Interviewer: The target is the SnoaL-like domain protein from Ceratobasidium sp. AG-Ba.

Target sequence: MPLASLEQNRTVWSLSPEELGLSPGELDVEQKWIQRFNDVADELNWSKWQEYWADDAFLVFGHKVRIEGREALTRHFDTYLKLFKSSRHELTRHSFDLTQGLIYQTAKVTSIINGDPTAKPIATPIITIIHKRVGESKLRGLEMYGDLSEVEDAIKQVMMSPS

Starting minibinder: GEMIVRLTMKKKDFKLVYKKLEGRDFKEEDLKEFAKEYKVRVEKNTGKEITLIANLDDMAQIRVMHAAKEVVKDAKKQGKEVKYTVERLN

Computed backbone of the complex, before any changes:
Amino acid sequence: MPLASLEQNRTVWSLSPEELGLSPGELDVEQKWIQRFNDVADELNWSKWQEYWADDAFLVFGHKVRIEGREALTRHFDTYLKLFKSSRHELTRHSFDLTQGLIYQTAKVTSIINGDPTAKPIATPIITIIHKRVGESKLRGLEMYGDLSEVEDAIKQVMMSPS
Amino acid sequence: GEMIVRLTMKKKDFKLVYKKLEGRDFKEEDLKEFAKEYKVRVEKNTGKEITLIANLDDMAQIRVMHAAKEVVKDAKKQGKEVKYTVERLN
């Protein structure tokens, strides 16, 4: 079954450790970090998720928003994460650019907007560029790209509701 | 597309929105800086009522709208009623 095979490998469609220039132990550690990073993101709790971010980390949120540093990230995520009732990242692929210290990850992110009376799940394909060197415990930057129009429209509809 | 709205609420309820966003009590001299910080335009400001124009494509203005919803939710938990209106302008 092609889809079942793909789902069993959805977190990693990458080269072998040897082809990547990583030991199997190094690859295992990085893959676990990626999984934990995304699992904690889905808890919608900035106080926990910020542990994966350096104090001076940046966020590029699509082509519209660049946010730098712990204070600004906290102001952003304290509101942004509360806009969601639930979130689930289904990781599909990742790869490493070891020279530049980047992790490219793709995911399908399914979210439900907080306050949406229909509780409609919205699935959005997302690519994320994580600025992190092998062995580091914290990212130094995150870039996220995807078509967020359906999520944004759902948030706007909730915000249009009067009291 | 761009969604521009008019938020209208009682002044006393806006003061609760301000406190939720800024963590301190509202004073009239704060209004200009608030409008700049949250990128809203003050259309009307009387002793009884305030009207804000917001573009919901911007997170700064979404923060204001979200705070208004939280004020309503908090008031409901206390057996109180807070109401505001939202009118789409485009």
């Amino acid at each position: 079954m092609p889809l079942a095979s793909l789902e069993q490998n959805r977190t990693v469609w990458s080269l072998s450790p040897e082809e990547l220039g990583l030991s199997p132990g190094e690859l295992d550690v990085e893959q676990k970090w990626i999984q934990r990073f995304n699992d904690v993101a889905d808890e919608l709790n900035w106080s926990k998720w910020q542990e994966y971010w350096a104090d001076d980390a940046f966020l590029v949120f699509g082509h519209k928003v660049r946010i730098e540093g712990r204070e600004a990230l906290t102001r952003h995520f304290d509101t942004y994460l509360k806009l969601f009732k639930s979130s689930r990242h289904e990781l599909t692929r990742h790869s490493f650019d070891l020279t530049q210290g980047l992790i490219y990850q793709t995911a399908k992110v399914t979210s439900i907007i907080n306050g949406d009376p229909t509780a409609k799940p919205i699935a959005t394909p997302i690519i994320t560029i994580i600025h992190k060197r092998v062995g580091e415990s914290k990212l130094r930057g995150l870039e996220m790209y995807g078509d967020l129009s359906e999520v944004e429209d759902a948030i706007k509809q909730v915000m249009m509701s009067p009291s | 597309g761009e969604m521009i709205v008019r938020l209208t609420m009682k002044k006393k309820d806006f003061k609760l929105v301000y406190k939720k966003l800024e963590g301190r009590d509202f004073k009239e001299e704060d209004l200009k800086e608030f409008a700049k910080e949250y990128k809203v335009r003050v259309e009307k400001n009387t002793g009884k009522e305030i009207t804000l124009i917001a573009n919901l494509d911007d997170m700064a203005q979404i923060r204001v709208m979200h705070a208004a919803k939280e004020v309503v939710k908090d008031a409901k938990k206390q057996g109180k009623e807070v109401k505001y209106t939202v009118e789409r302008l485009n």

None of these binders has been made or tested, so every structure and outcome is a prediction.

Is arginine in place of the binder's Ile62 harmful or helpful?

Designer: Harmful, the prediction suggests. Ile62, on helix 3, rests against target Leu83. Arginine instead forms a salt bridge with target Glu152 and touches Met159, while binder His66, Lys69 and Val72 each lose a contact. A charge probably suits this hydrophobic patch poorly.

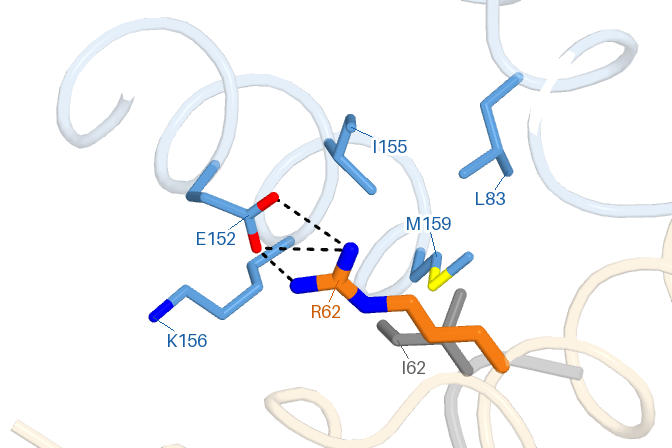
Arginine (orange) in place of binder Ile62 (gray), with target residues including Leu83, Glu152 and Met159 in blue. These views use one predicted model apiece and draw its polar contacts as dashes; the description keeps to bonds found in a majority of the models.

Interviewer: Is complex formation favored or disfavored by glutamate in place of binder Arg63?

Designer: Disfavored, as modelled. This helix 3 position keeps its contact with target Thr79 and gains a salt bridge to Arg75. However, binder Glu37 already pairs with that arginine, so a second acid nearby may compete with it.

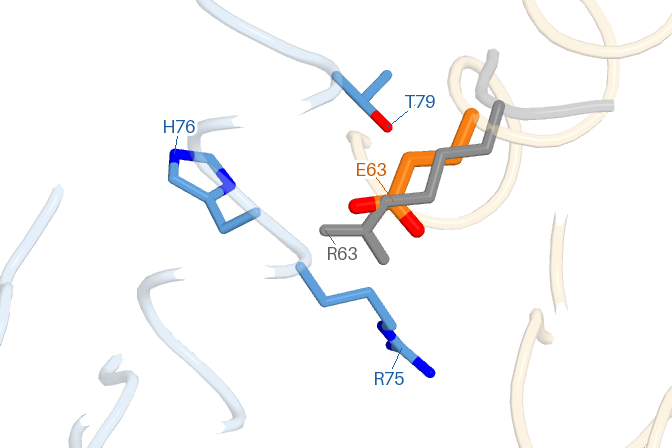
Glutamate in place of binder Arg63, with target Arg75, His76 and Thr79.

Interviewer: True or false: tyrosine in place of binder Lys69, with glycine in place of Tyr84, would favor binding.

Designer: False; predicted binding is far weaker. Lys69, on helix 3, hydrogen-bonds to the target backbone at Val158 and Ser161, and the loop residue Tyr84 holds target Pro162 and Ser163. The variant cannot be placed reliably, and neither mutation can be blamed separately.

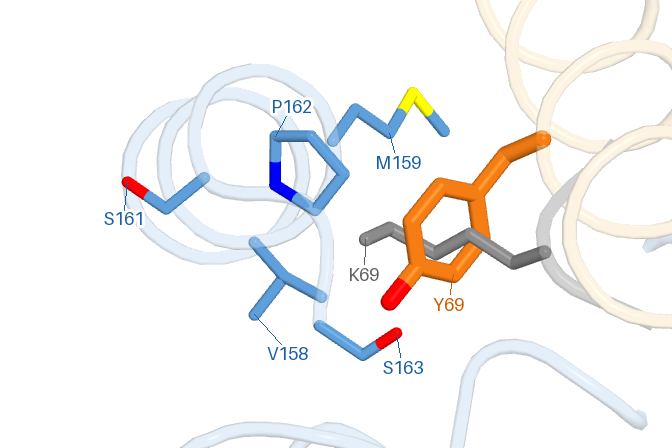
Tyrosine in place of binder Lys69, with target Val158, Met159 and Ser161.

Interviewer: Is arginine in place of binder Glu37 likely to strengthen binding?

Designer: Yes, that is the prediction, and this variant becomes the parent sequence. The helix 2 position gives up its salt bridge to target Arg75 and finds no lasting partner, while binder Tyr84 shifts its hydrogen bond from target Ser163 to Pro162. These contacts don't explain the gain.

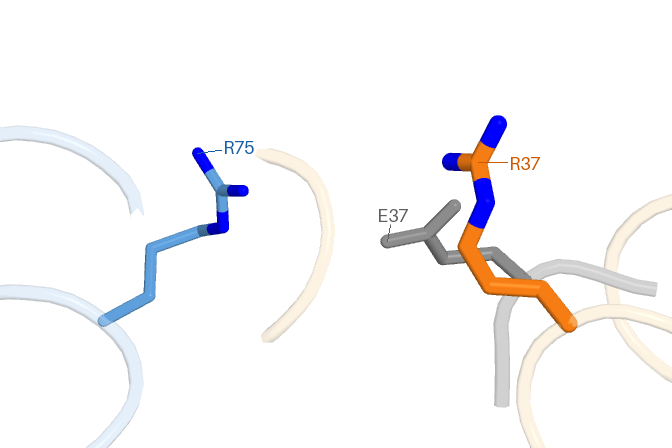
Arginine in place of binder Glu37, with target Arg75.

Interviewer: How does the binder fare with valine in place of Met3 and leucine in place of Glu87?

Designer: It is expected to bind much like the parent sequence, which stays. Valine preserves the loop's contacts with target Lys156 and Met160. Glu87, on strand 4, only grazes Met160, so losing that contact probably costs little.

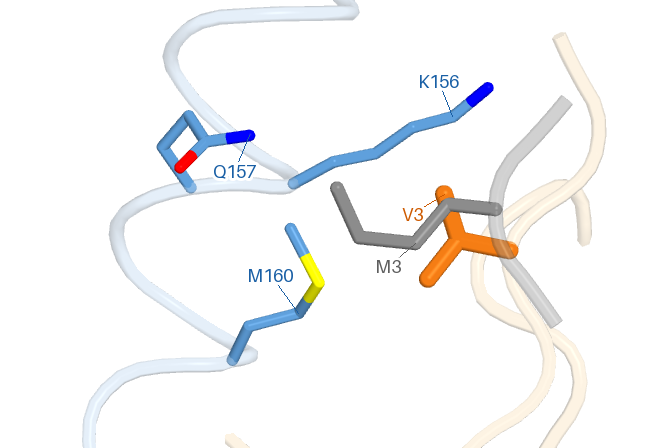
Valine in place of binder Met3, with target Lys156, Gln157 and Met160.

Interviewer: True or false: isoleucine in place of binder Met59 changes binding very little.

Designer: False; computed binding deteriorates. From helix 3, Met59 lies against target Thr79, Tyr80 and Leu83, whereas isoleucine merely brushes His76 and Tyr80. The shorter, branched side chain seems to lack the reach.

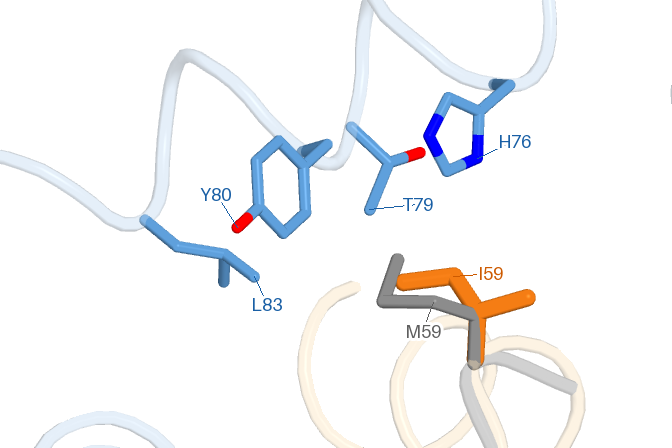
Isoleucine in place of binder Met59, with target His76, Thr79, Tyr80 and Leu83.

Interviewer: Is glutamate in place of binder Gly1, together with tyrosine in place of His66, harmful or helpful?

Designer: Harmful, by the prediction. Position 1 keeps its backbone hydrogen bond to target Lys156, and position 66 on helix 3 still meets target Thr79, Lys82 and Leu83. Binder Met59 loses touch with Thr79, perhaps crowded by the larger ring, but either mutation could be responsible.

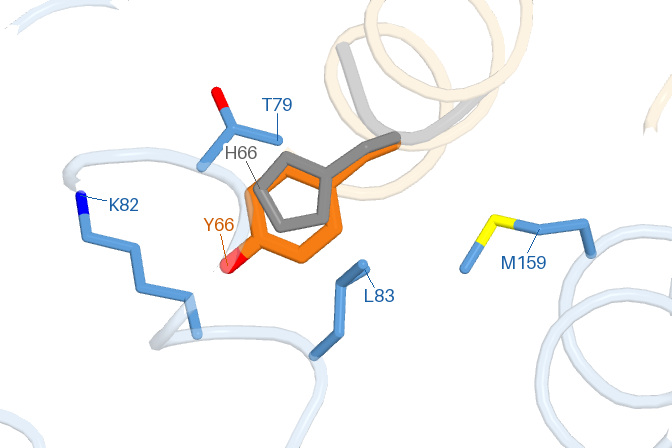
Tyrosine in place of binder His66, with target Thr79, Lys82 and Leu83.

Interviewer: Does valine in place of binder Ile62 favor or disfavor the complex?

Designer: It strongly disfavors it in the model. Valine keeps target Leu83 but trades Ile155 for Met159. Being one carbon smaller, it may underfill the space between these hydrophobic residues.

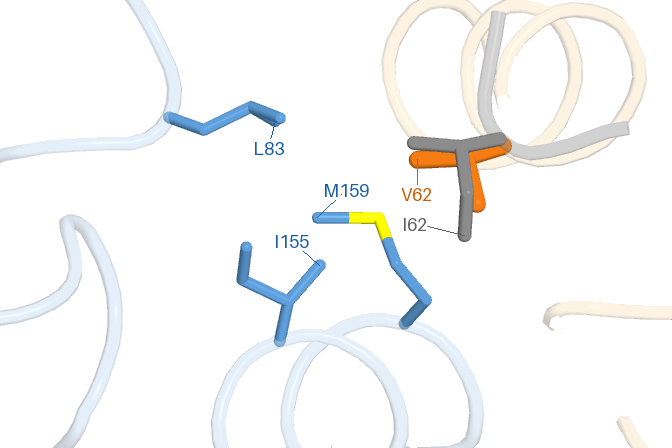
Valine in place of binder Ile62, with target Leu83, Ile155 and Met159.

Interviewer: True or false: valine in place of binder Met3, with leucine in place of His66, would favor binding.

Designer: True, as predicted, and both join the parent sequence. Valine retains target Lys156 and Met160, while leucine keeps target Lys82 but releases Thr79 and Leu83. Binder Arg63 gains a hydrogen bond to that threonine, and binder Glu70 a salt bridge to Lys82. Leucine may let its neighbors settle better, though neither mutation appears alone.

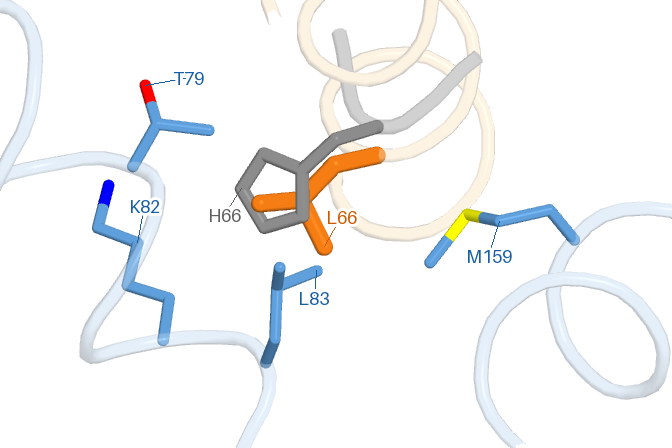
Leucine in place of binder His66, with target Thr79, Lys82 and Leu83.

Interviewer: Is methionine in place of binder Arg63 likely to strengthen binding?

Designer: No, it is predicted to weaken it. Methionine still leans on target Thr79 but cannot reproduce arginine's hydrogen bonds to that residue and the Arg75 backbone. Binder Glu70 also loses its salt bridge. Packing alone appears insufficient here.

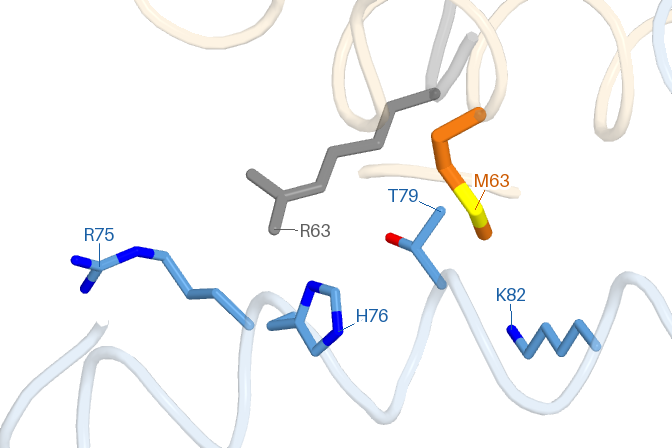
Methionine in place of binder Arg63, with target Arg75, Thr79 and Lys82.

Interviewer: How does the variant with alanine in place of binder Leu56 compare with the parent sequence?

Designer: Its modelled binding is much weaker. Leu56, in a loop, lies against target Lys156, while alanine makes no stable contact. Lysine's long hydrocarbon stem offers a packing surface that a methyl group probably cannot reach.

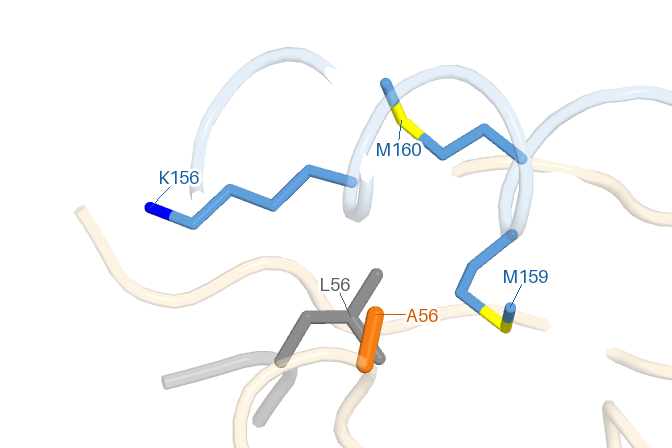
Alanine in place of binder Leu56, with target Lys156, Met159 and Met160.

Interviewer: True or false: isoleucine in place of binder Val72, with phenylalanine in place of Tyr84, makes little difference.

Designer: False; predicted binding declines. Val72, on helix 3, touches target Ser163, and Tyr84 contacts target Pro162 and Ser163, hydrogen-bonding to the latter. Both replacements only skim Pro162, so together they appear to loosen the hold on the target's tail.

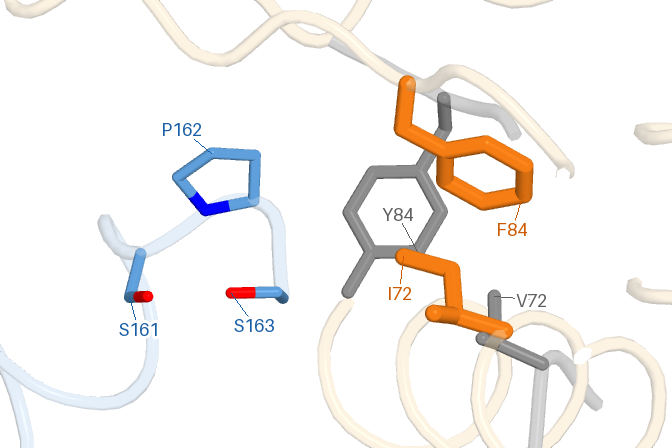
Isoleucine in place of binder Val72 and phenylalanine in place of Tyr84, with target Ser161, Pro162 and Ser163.

Interviewer: Is aspartate in place of binder Glu70 harmful or helpful?

Designer: Neither, according to the model, so glutamate stays. The shorter acid on helix 3 hardly reaches target Lys82 and loses the salt bridge, suggesting that this pairing contributes little.

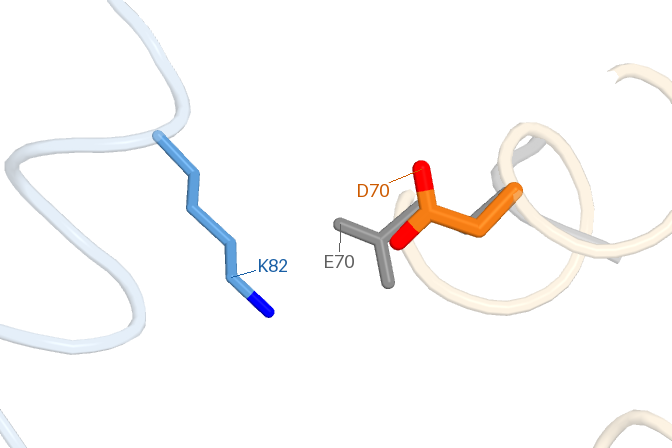
Aspartate in place of binder Glu70, with target Lys82.

Interviewer: In the current parent sequence, is complex formation favored or disfavored by glutamate in place of Arg63?

Designer: Favored this time, the prediction says, and it is carried forward. Glutamate again touches target Thr79 and pairs with Arg75, which also gains a backbone hydrogen bond with binder Arg37 despite their like charges. With binder Glu37 gone, the new acid may have no rival, although positions 3 and 66 have changed too.

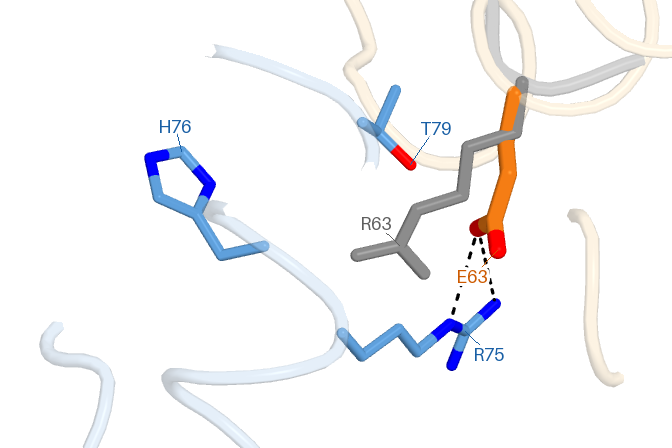
Glutamate in place of binder Arg63, with target Arg75, His76 and Thr79.

Interviewer: True or false: tryptophan in place of binder Glu63 would favor binding.

Designer: False; expected binding falls sharply. Tryptophan keeps target Thr79, but target Arg75 loses both the salt bridge and its hydrogen bond with binder Arg37. As with methionine, a nonpolar side chain seems a poor partner.

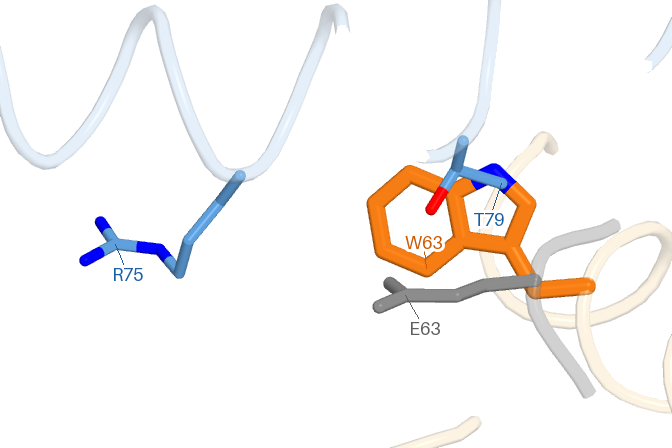
Tryptophan in place of binder Glu63, with target Arg75 and Thr79.

Interviewer: Are tyrosine in place of binder Asp57 and leucine in place of Val86 likely to strengthen binding?

Designer: No, they are predicted to weaken it greatly. The loop's salt bridge from Asp57 to target Lys156 gives way to glancing contacts, while leucine on strand 4 still meets target Met160. The lost charge pair is a plausible cause, but the mutations aren't separated.

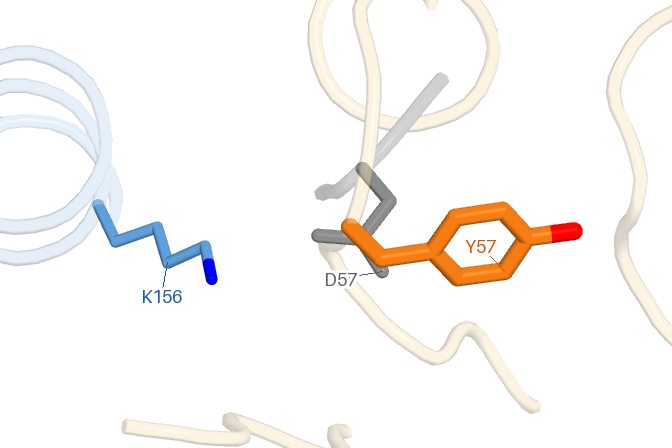
Tyrosine in place of binder Asp57, with target Lys156.

Interviewer: How does the binder do with leucine in place of Glu2 and isoleucine in place of Val5?

Designer: Its computed binding is far weaker. In the parent sequence, the loop residue Glu2 grazes target Lys156, and Val5 on strand 1 sits against target Met160. No dependable arrangement emerges for the variant, so contacts cannot tell us why.

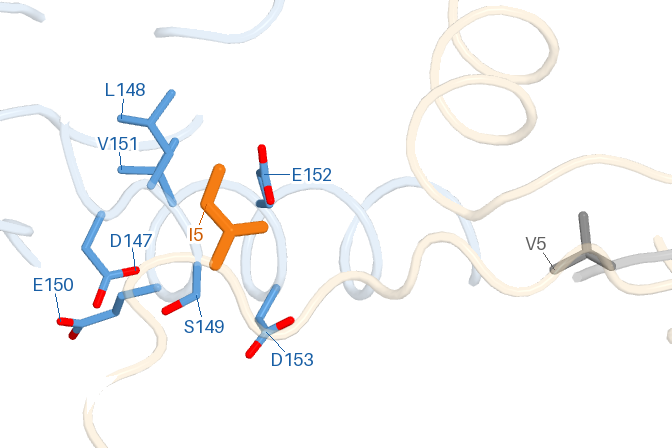
Isoleucine in place of binder Val5, overlaid on the parent sequence's pose, with target Asp147 through Asp153.

Interviewer: True or false: phenylalanine in place of binder Ile62 changes binding very little.

Designer: False; modelled binding deteriorates severely. The ring keeps target Leu83 and Met159 and adds Ile155, but binder Glu63 loses its salt bridge and binder Lys69 loses contact with Met159. The extra bulk may displace helix 3.

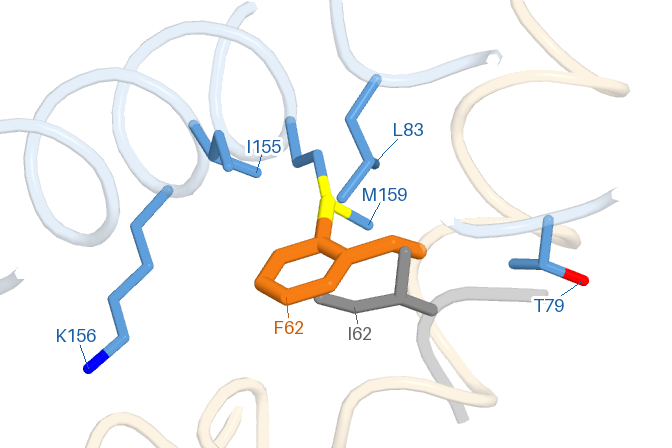
Phenylalanine in place of binder Ile62, with target Leu83, Ile155 and Met159.

Interviewer: Which design comes out best?

Designer: The one with valine in place of Met3, arginine in place of Glu37, glutamate in place of Arg63 and leucine in place of His66. It is predicted to bind far better than the start, with a confidently modelled interface.

Final sequence: GEVIVRLTMKKKDFKLVYKKLEGRDFKEEDLKEFAKRYKVRVEKNTGKEITLIANLDDMAQIEVMLAAKEVVKDAKKQGKEVKYTVERLN

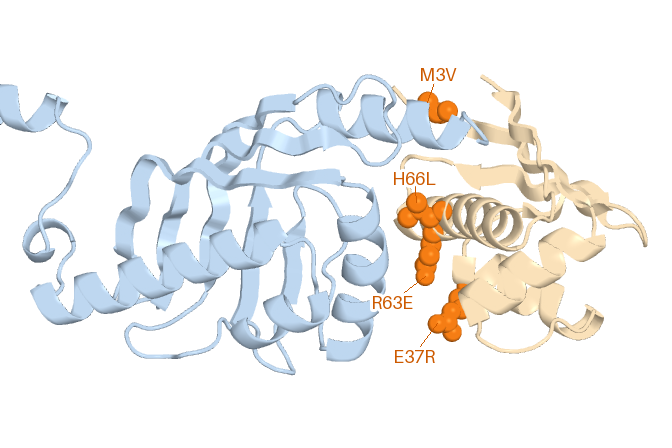
The final complex, with the target pale blue, the binder pale orange and side chains that differ from the start as orange spheres.

Interviewer: What does this target want from a binder?

Designer: The predictions favor closely fitted hydrophobic side chains on binder helix 3: flexible Met59 against target Tyr80 and its neighbors, and Ile62 between target Leu83 and Met159. Target Lys156 is met by binder Leu56 and the acidic Asp57, while binder Val3, Val5, Val86 and Arg88 surround target Met160. Binder Lys69 and Tyr84 hydrogen-bond to the backbone at the target's end, though their importance, like that of Asp57, is inferred from paired mutations.

Facing target Arg75, the predictions favor glutamate at binder position 63 once Arg37, Val3 and Leu66 are present. They disfavor a smaller, bulkier or charged residue at binder position 62, shorter side chains at 56 or 59, and nonpolar ones at 63. They also caution against counting every salt bridge as a gain, since its value seems to depend on its surroundings.